# Fitting a nanobody around a loop tryptophan

A tryptophan, with its broad indole ring, sits on a loop of the barrier-to-autointegration factor-like protein of Cololabis saira. This loop, two helical stretches and the terminal leucine form a largely hydrophobic site for a nanobody. All structures and binding effects described here are inferred by computation, not observed in experiments.

Target, possibly one domain of the protein: MADDTKKHRAFVAELMWSKPVTALPGIGEKKLGKNLRTQGFTRASAVLGHFVQMGRDPEKFKKWLKDDIRAKIHQADLCTRALVEWCDAFL

Starting nanobody: QVKLEESGGGLVQAGGSLRLSCAASGRTFSIRITGWFRQTPGKERELVAAIVLKSDSTHYADSVKGRFTISRDNAKSTVYLQMNSLKPEDTAVYYCAALDGIDIEQYWGPGTQVTVSS

This is the structural model for those sequences.
Amino acid sequence: MADDTKKHRAFVAELMWSKPVTALPGIGEKKLGKNLRTQGFTRASAVLGHFVQMGRDPEKFKKWLKDDIRAKIHQADLCTRALVEWCDAFL
Amino acid sequence: QVKLEESGGGLVQAGGSLRLSCAASGRTFSIRITGWFRQTPGKERELVAAIVLKSDSTHYADSVKGRFTISRDNAKSTVYLQMNSLKPEDTAVYYCAALDGIDIEQYWGPGTQVTVSS
Repeated sequence: MADDTKKHRAFVAELMWSKPVTALPGIGEKKLGKNLRTQGFTRASAVLGHFVQMGRDPEKFKKWLKDDIRAKIHQADLCTRALVEWCDAFL
Repeated sequence: QVKLEESGGGLVQAGGSLRLSCAASGRTFSIRITGWFRQTPGKERELVAAIVLKSDSTHYADSVKGRFTISRDNAKSTVYLQMNSLKPEDTAVYYCAALDGIDIEQYWGPGTQVTVSS
């Protein structure tokens, strides 16, 4: 829980050019990171690209995380909020 | 499509200065971030500096803070990296990179060699 806040701040403060998917808040190495890589998402930027392709729609993206990547509600919320904030700051 | 071309690399003595330029052409209105990466043989590319068009905020690697300055010229679609107080460890191929905000595509220049002799 405290680690999630630090991870969030680190993610939204920095550029993500080559960061792995596990740099995304709510995305750990063992389950969600592996699921993302299996679906062809090896870098955080690819996940961001998918979010943008969905029109930067938080609800569509959260649903995809839950349904396709098998994220829990809290994990989907953490990841989605980080991407929204990142896009607002950098795009 | 976006094309990036670097210039300004070369050989310089330690303590010297170089200015790198990155000229962008093509669909440049879609670029949101432009930056510089560097790479030495056998190592991954590392971010050196970047500038965010939306806010004009700048970002630097710790190893170059205070020595390197990134800036841009909107009229020329050009981004610059002023490199001062160069050290031998700054020797690398420097790549200009841009992030497209529409498709989240990453564009890279061919790179320019910077060699800092002691």

Residues are numbered sequentially along each chain, without an antibody numbering scheme. Each round mutates the parent, meaning the best design so far, and mutations always refer to the binder.

## Round 1: R32I

Arg32, in the binder's CDR1, rests against target Leu91. With R32I, the binder is predicted to bind worse. Isoleucine still touches Leu91, while binder His59 shifts from target Phe90 to Leu15. Arginine's reach or charge may suit the end of the target chain better than a short, branched hydrocarbon.

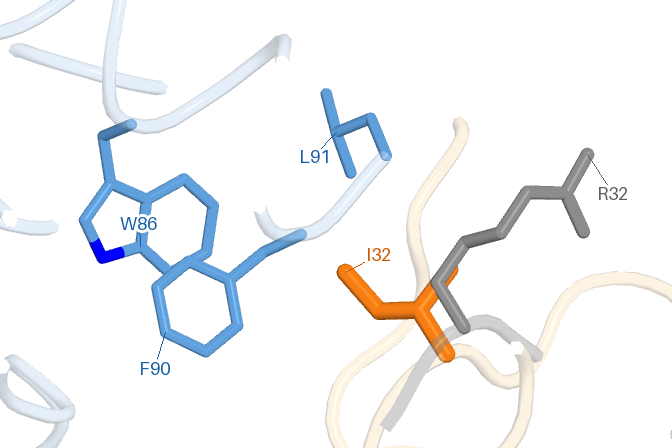
R32I is shown near target Trp86, Phe90 and Leu91, with the old side chain gray, the new one orange and target residues blue. The close-ups each come from a single predicted structure, whose polar contacts are dashed; a bond that most other predictions lack is treated as absent in the text.

## Round 2: V52I + I104L

Binder Val52 in CDR2 contacts target Phe90, and Ile104 in CDR3 covers target Leu48, Gly49 and Val52. The pair likely makes a looser binder than the parent. The model finds no reliable placement for this variant, so contacts cannot explain why these conservative mutations fare poorly.

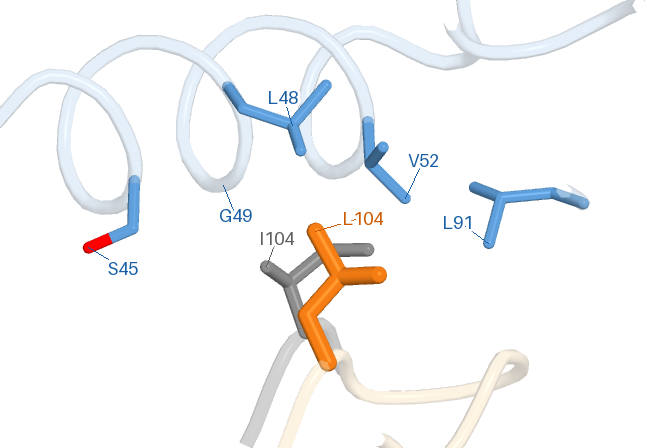
I104L is shown with target Ser45, Leu48, Gly49, Val52 and Leu91.

## Round 3: T34W + I102M

Binder Thr34 in CDR1 has no consistent target contact, and Ile102 in CDR3 only grazes target Val52. Against the parent, this variant wins on predicted affinity and becomes the new parent. Trp34 brushes target Trp17, Met102 still grazes Val52, and binder His59 leaves target Phe90. Such faint new contacts explain little, and neither mutation can be credited alone.

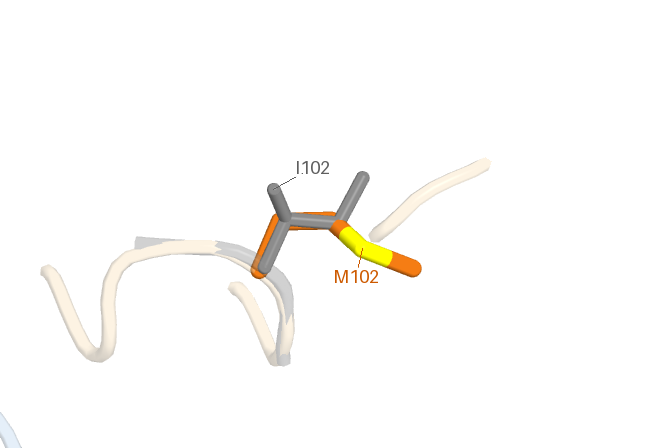
I102M is shown with no target residue close enough to draw.

## Round 4: L99V

Leu99, in the binder's CDR3, lies against target Trp17. If it is shortened to valine, the binder is expected to bind about equally well. Valine keeps that contact, although binder Ile33 loses target Phe90. A smaller hydrophobic residue seems sufficient here, but with no gain the parent stays.

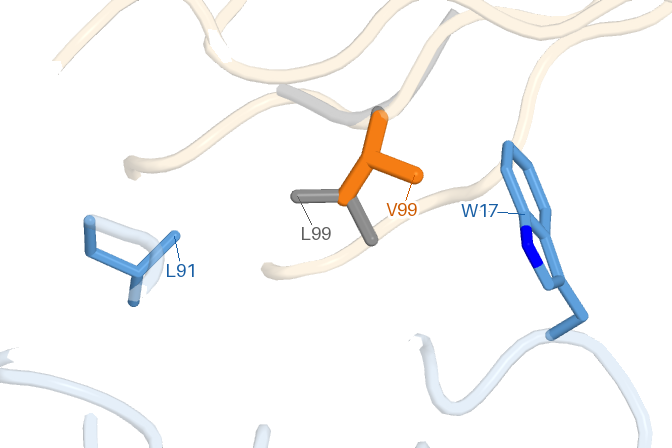
L99V is shown beside target Trp17 and Leu91.

## Round 5: I33L + A50V + K54G

Binder Ile33 in CDR1 contacts target Leu15, Trp17, Trp86 and Phe90. In CDR2, Ala50 skims target Leu15, while Lys54 hydrogen-bonds to the backbone of target Asp88 and leans on Leu91. These mutations likely make a much looser binder.

Leu33 loses Leu15, Val50 presses against it, and Gly54 makes no lasting contact. New contacts elsewhere, including a hydrogen bond from binder Arg32 to the target Leu91 backbone, do not compensate. Removing the lysine is a plausible cause, though it is not isolated.

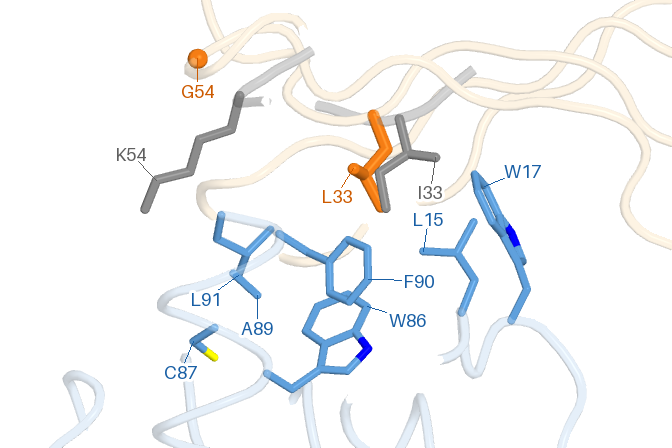
I33L and K54G are shown with target residues including Leu15, Trp17, Trp86, Phe90 and Leu91.

## Round 6: H59F

In the parent, His59 of CDR2 touches target Leu15. The H59F variant roughly ties on predicted affinity and is not kept. Phenylalanine contacts target Phe90 instead, apparently trading one hydrophobic neighbor for another of similar value.

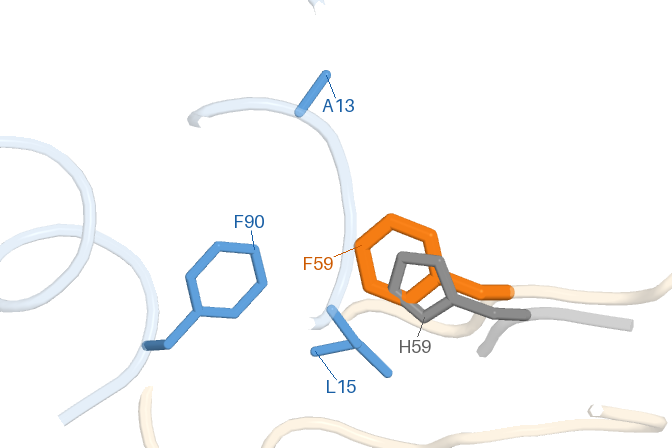
H59F is shown with target Ala13, Leu15 and Phe90.

## Round 7: K54Y

Binder Lys54 uses its chain to touch target Leu91 and also bonds to the Asp88 backbone. If tyrosine replaces it, the binder is predicted to bind worse. The Leu91 contact survives, but the hydrogen bond disappears. Backbone carbonyls at the end of a helix often welcome a positive donor, which probably favors lysine here.

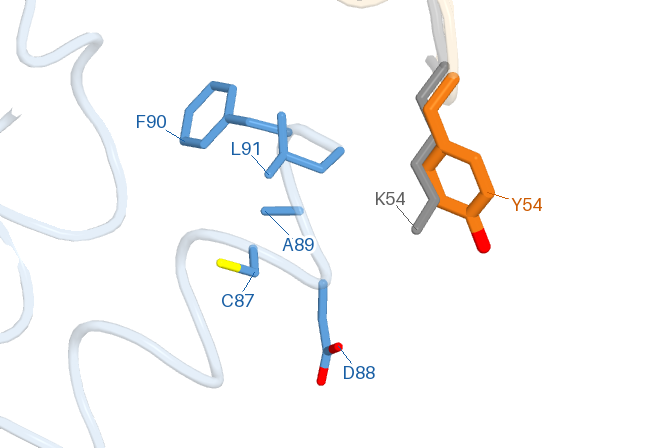
K54Y is shown beside target Cys87 through Leu91.

## Round 8: R32S + L99I

Binder Arg32 contacts target Leu91, and Leu99 contacts target Trp17. Together, these mutations likely loosen binding relative to the parent. Ile99 retains Trp17, but Ser32 only skims target Phe90 and Leu91. Since valine is tolerated at 99 and R32I alone is unfavorable, losing the arginine is the stronger suspect.

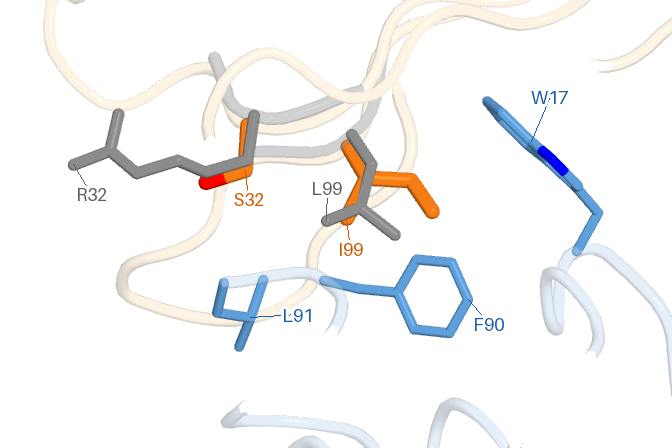
L99I and R32S are shown with target Trp17, Phe90 and Leu91.

## Round 9: A97V + M102I + Q106Y

In the binder's CDR3, Ala97 and Gln106 both touch target Trp17, and Gln106 also hydrogen-bonds to its backbone. Met102 grazes target Val52. This variant wins on predicted affinity by a large margin and becomes the parent.

Val97 and Tyr106 both contact Trp17, and tyrosine preserves the backbone bond, while binder Leu99 loses its contact with that ring. Ile102, the starting residue restored, remains marginal. A larger aliphatic group and an aromatic ring may enclose the indole more snugly, but their contributions cannot be separated.

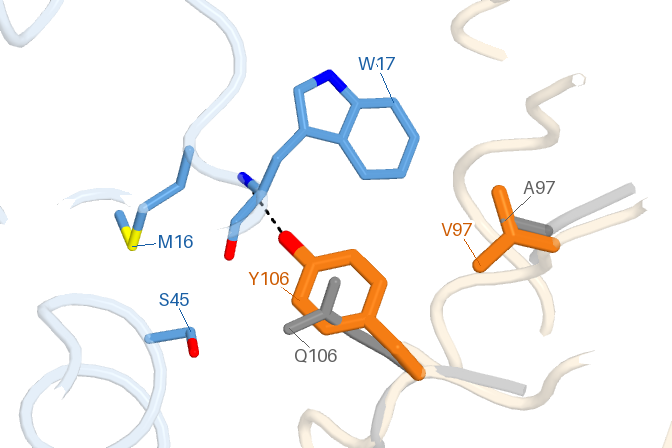
Q106Y and A97V are shown with target Met16, Trp17 and Ser45.

## Round 10: I102M + I104G

Binder Ile102 grazes target Val52, while Ile104 now covers target Leu48, Gly49, Val52 and Leu91. With both mutations, the binder is expected to bind about equally well, so the parent stays.

Met102 remains peripheral, and Gly104 only skims the helix. Binder Leu99 gains target Trp86 and Leu91, and the backbone of binder Asp103 bonds to target Gln53. These gains may offset the missing side chain and other losses, including the bond from binder Tyr106 to the target Trp17 backbone.

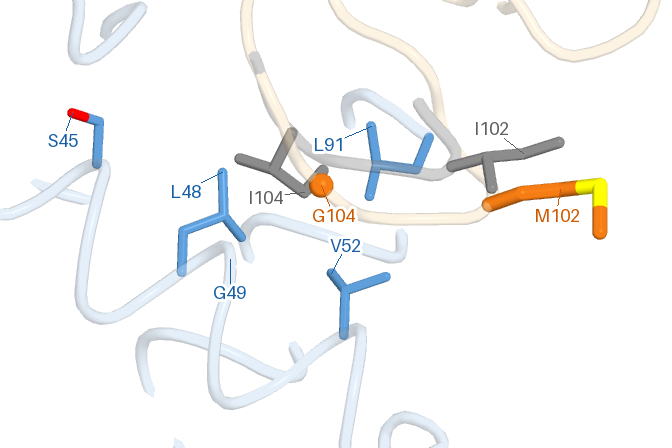
I104G and I102M are shown with target Ser45, Leu48, Gly49, Val52 and Leu91.

## Round 11: V97Y + Y106F

Binder Val97 and Tyr106 both lie against target Trp17, with Tyr106 bonding to its backbone. The pair likely makes a far looser binder. Tyr97 leaves Trp17 and just reaches target Leu15, and binder Ala50 also loses Trp17. Phe106 touches target Trp17 and Ser45 but has no hydroxyl for the bond. Crowding at 97, the missing bond or both could be responsible.

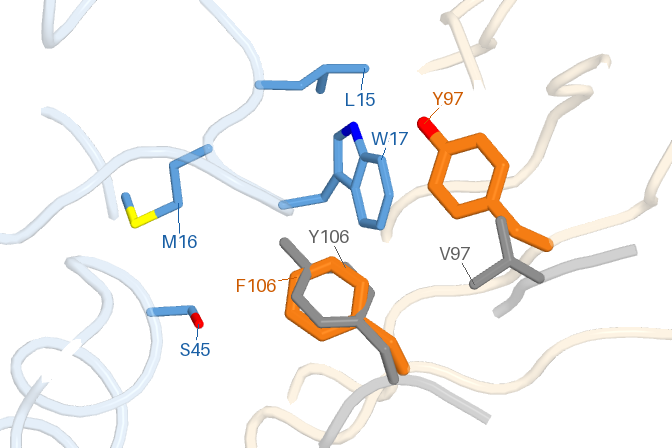
Y106F and V97Y are shown with target Leu15, Met16, Trp17 and Ser45.

## Round 12: L99K + I104M

Binder Leu99 lightly touches target Trp86 and Leu91, and Ile104 covers Leu48, Gly49, Val52 and Leu91. Against the parent, this variant loses heavily on predicted affinity. Met104 keeps the same partners and Lys99 meets Trp86, but target Trp17 loses both its contact with binder Ala50 and its bond to Tyr106. A charge in these hydrophobic surroundings may be costly, although methionine could share the blame.

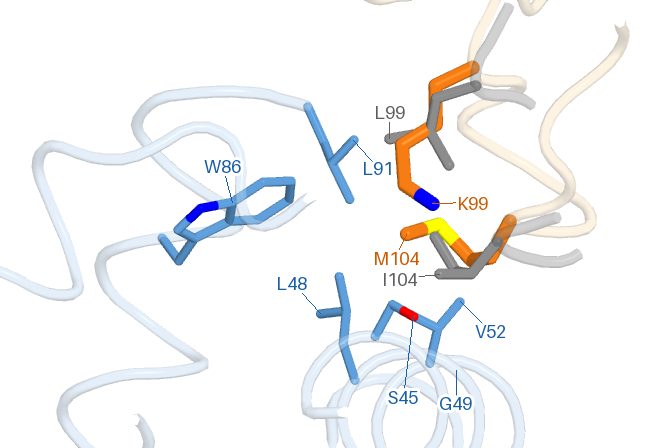
I104M and L99K are shown with target residues including Leu48, Val52, Trp86 and Leu91.

## Round 13: G35E + K54I

Binder Gly35 in CDR1 sits just within reach of target Trp17, while Lys54 engages the target Asp88 backbone and Leu91. If both are mutated, the binder is predicted to bind worse. Ile54 touches target Phe90 and Leu91 but cannot make the side-chain hydrogen bond. Glu35 only brushes Trp17, and binder Ala50 and Val97 both lose that ring. Either mutation could account for the decline.

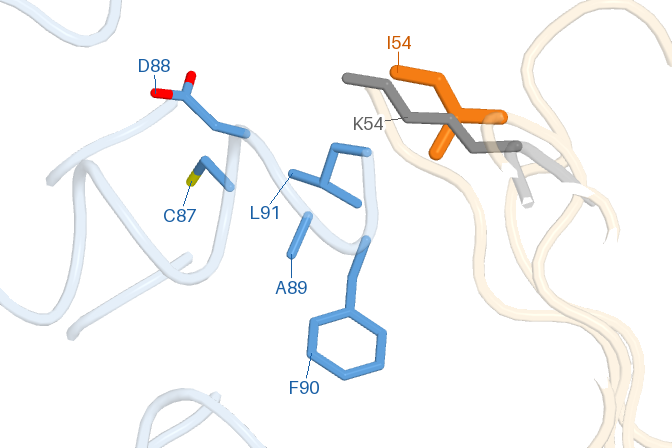
K54I is shown beside target Cys87 through Leu91.

## Round 14: G101A

Gly101, in the binder's CDR3, grazes target Val52 and Leu91. G101A likely makes the binder neither tighter nor looser, and it is not kept. Alanine makes the same faint contacts, while binder Ile104 loses Leu91. There seems to be room for a methyl group but little for it to do.

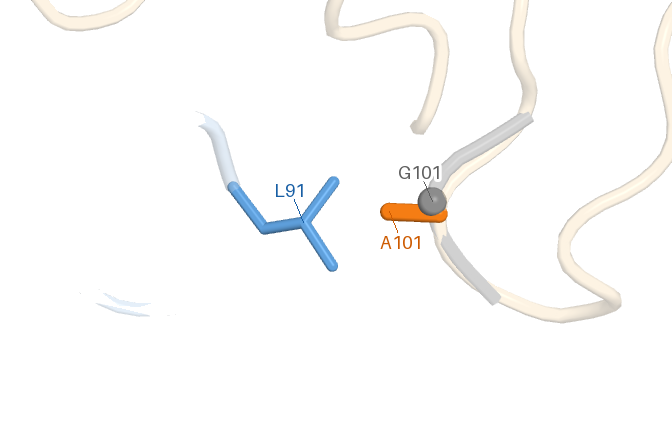
G101A is shown near target Leu91.

## Round 15: G35Y

Binder Gly35, which is only faintly in contact with target Trp17, now changes alone. The G35Y variant loses to the parent on predicted affinity. Tyrosine reaches target Leu15, but binder Leu47, Ala50 and Val97 all lose Trp17. Together with the similar losses in round 13, this suggests that glycine leaves space for the indole to settle among its neighbors.

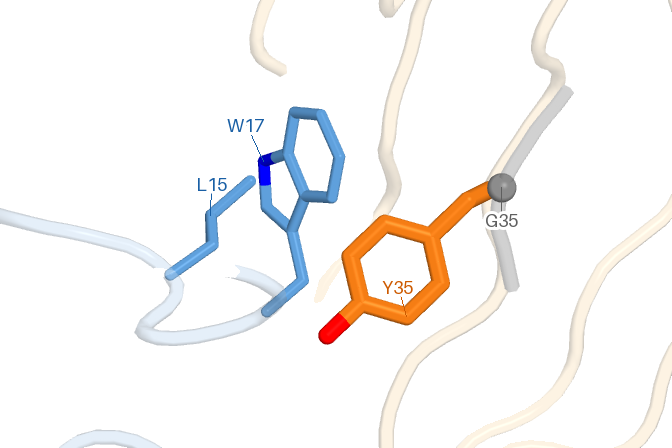
G35Y is shown with target Leu15 and Trp17.

## Round 16: I33Y

In the parent, Ile33 contacts target Leu15, Trp17 and Trp86. If it becomes tyrosine, the binder is predicted to bind better, and this mutation is carried forward. Tyr33 keeps the same partners, while binder Val52 gains target Leu15 and His59 loses it. Tyrosine may fit between these residues better, though the contacts do not show which of its features matters.

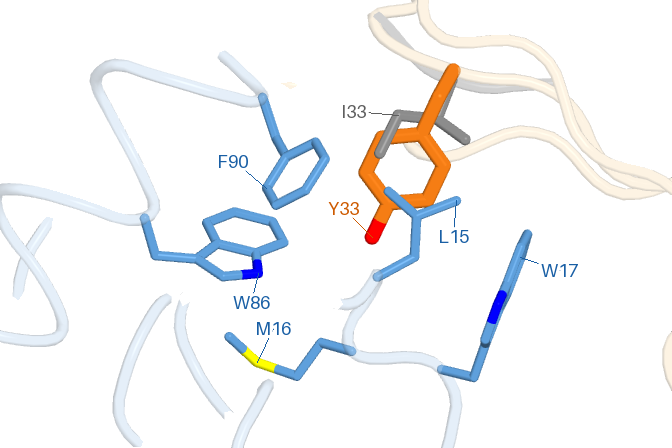
I33Y is shown with target Leu15, Met16, Trp17, Trp86 and Phe90.

## Round 17: Y33F

Binder Tyr33 lies against target Leu15, Trp17 and Trp86, and Y33F removes only its hydroxyl. The mutation likely makes a much looser binder. Phenylalanine touches the same residues, so an aromatic ring alone appears insufficient. The hydroxyl evidently matters to the prediction, but no hydrogen bond to the target explains why.

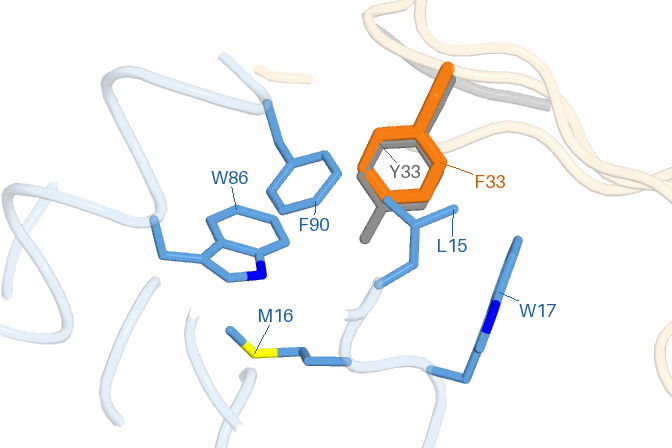
Y33F is shown with target Leu15, Met16, Trp17, Trp86 and Phe90.

## Round 18: A50W + K54V + Y106M

Binder Ala50 and Tyr106 touch target Trp17, Tyr106 bonds to its backbone, and Lys54 engages target Asp88 and Leu91. This variant loses badly on predicted affinity. Its position on the target is too uncertain to assign contacts. Removing two hydrogen-bond donors and adding bulk beside Trp17 are plausible but unconfirmed causes.

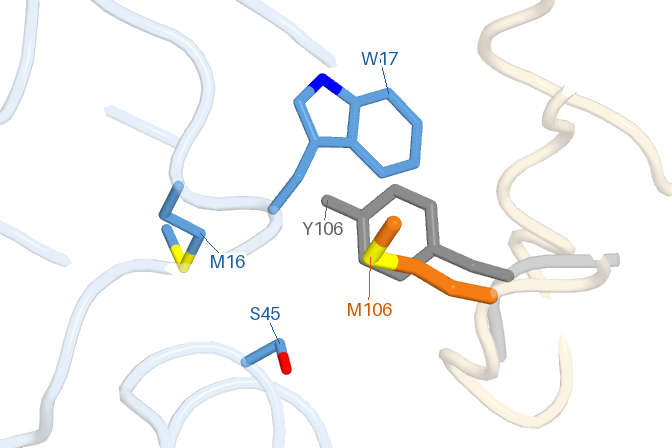
Y106M is shown with target Met16, Trp17 and Ser45.

## Round 19: Y33M + Y106W

Binder Tyr33 contacts target Leu15, Trp17 and Trp86, while Tyr106 touches Trp17 and bonds to its backbone. If both are replaced, the binder is expected to bind far worse. Met33 keeps its partners and adds target Phe90, but binder Val52 loses Leu15. Trp106 touches Trp17 without the bond. Hydrophobic contact seems not to replace what these tyrosines supply, although their shares are unresolved.

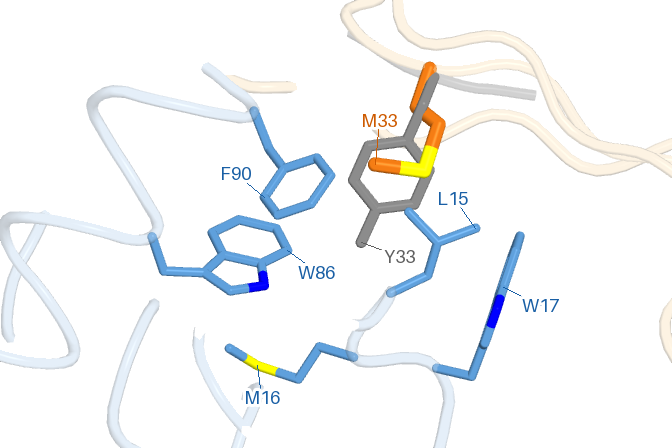
Y33M is shown with target Leu15, Met16, Trp17, Trp86 and Phe90.

## What the target asks of a binder

The best design comes from round 16 and carries I33Y + T34W + A97V + Q106Y. It is predicted to bind far better than the starting nanobody, with a confidently modelled interface.

Final nanobody: QVKLEESGGGLVQAGGSLRLSCAASGRTFSIRYWGWFRQTPGKERELVAAIVLKSDSTHYADSVKGRFTISRDNAKSTVYLQMNSLKPEDTAVYYCVALDGIDIEYYWGPGTQVTVSS

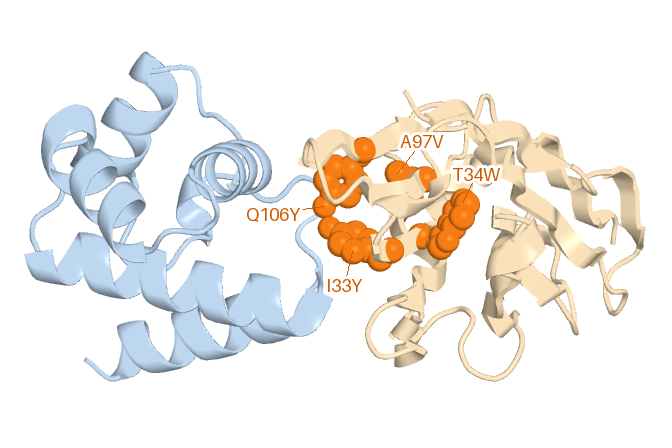
The final complex is shown with the target pale blue, the binder pale orange and side chains that differ from the start as orange spheres.

Above all, the predictions favor a close enclosure of target Trp17, built from binder Tyr33, Val97, Tyr106, Ala50 and framework residues Phe37 and Leu47. Position 33, which also touches target Leu15 and Trp86, prefers tyrosine specifically, and position 35 does best as glycine. A compact hydrophobic residue at 97 and a ring that hydrogen-bonds at 106 are favored too, although these were only tested in combinations.

At the target's C-terminal end, the predictions favor long, positive side chains: binder Arg32 against Leu91, and Lys54 bonding to the Asp88 backbone. Binder Val52 supplies hydrophobic contact with target Leu15 and Phe90. Binder Ile104 covers the helix around target Leu48, though a rearranged CDR3 can apparently manage without it. Binder positions 59, 99 and 101 tolerate modest changes.

The models argue against adding bulk at 35, dropping the hydroxyl at 33 or replacing either basic residue. Less directly, they discourage large rings at 50 and 97 and a charge at 99.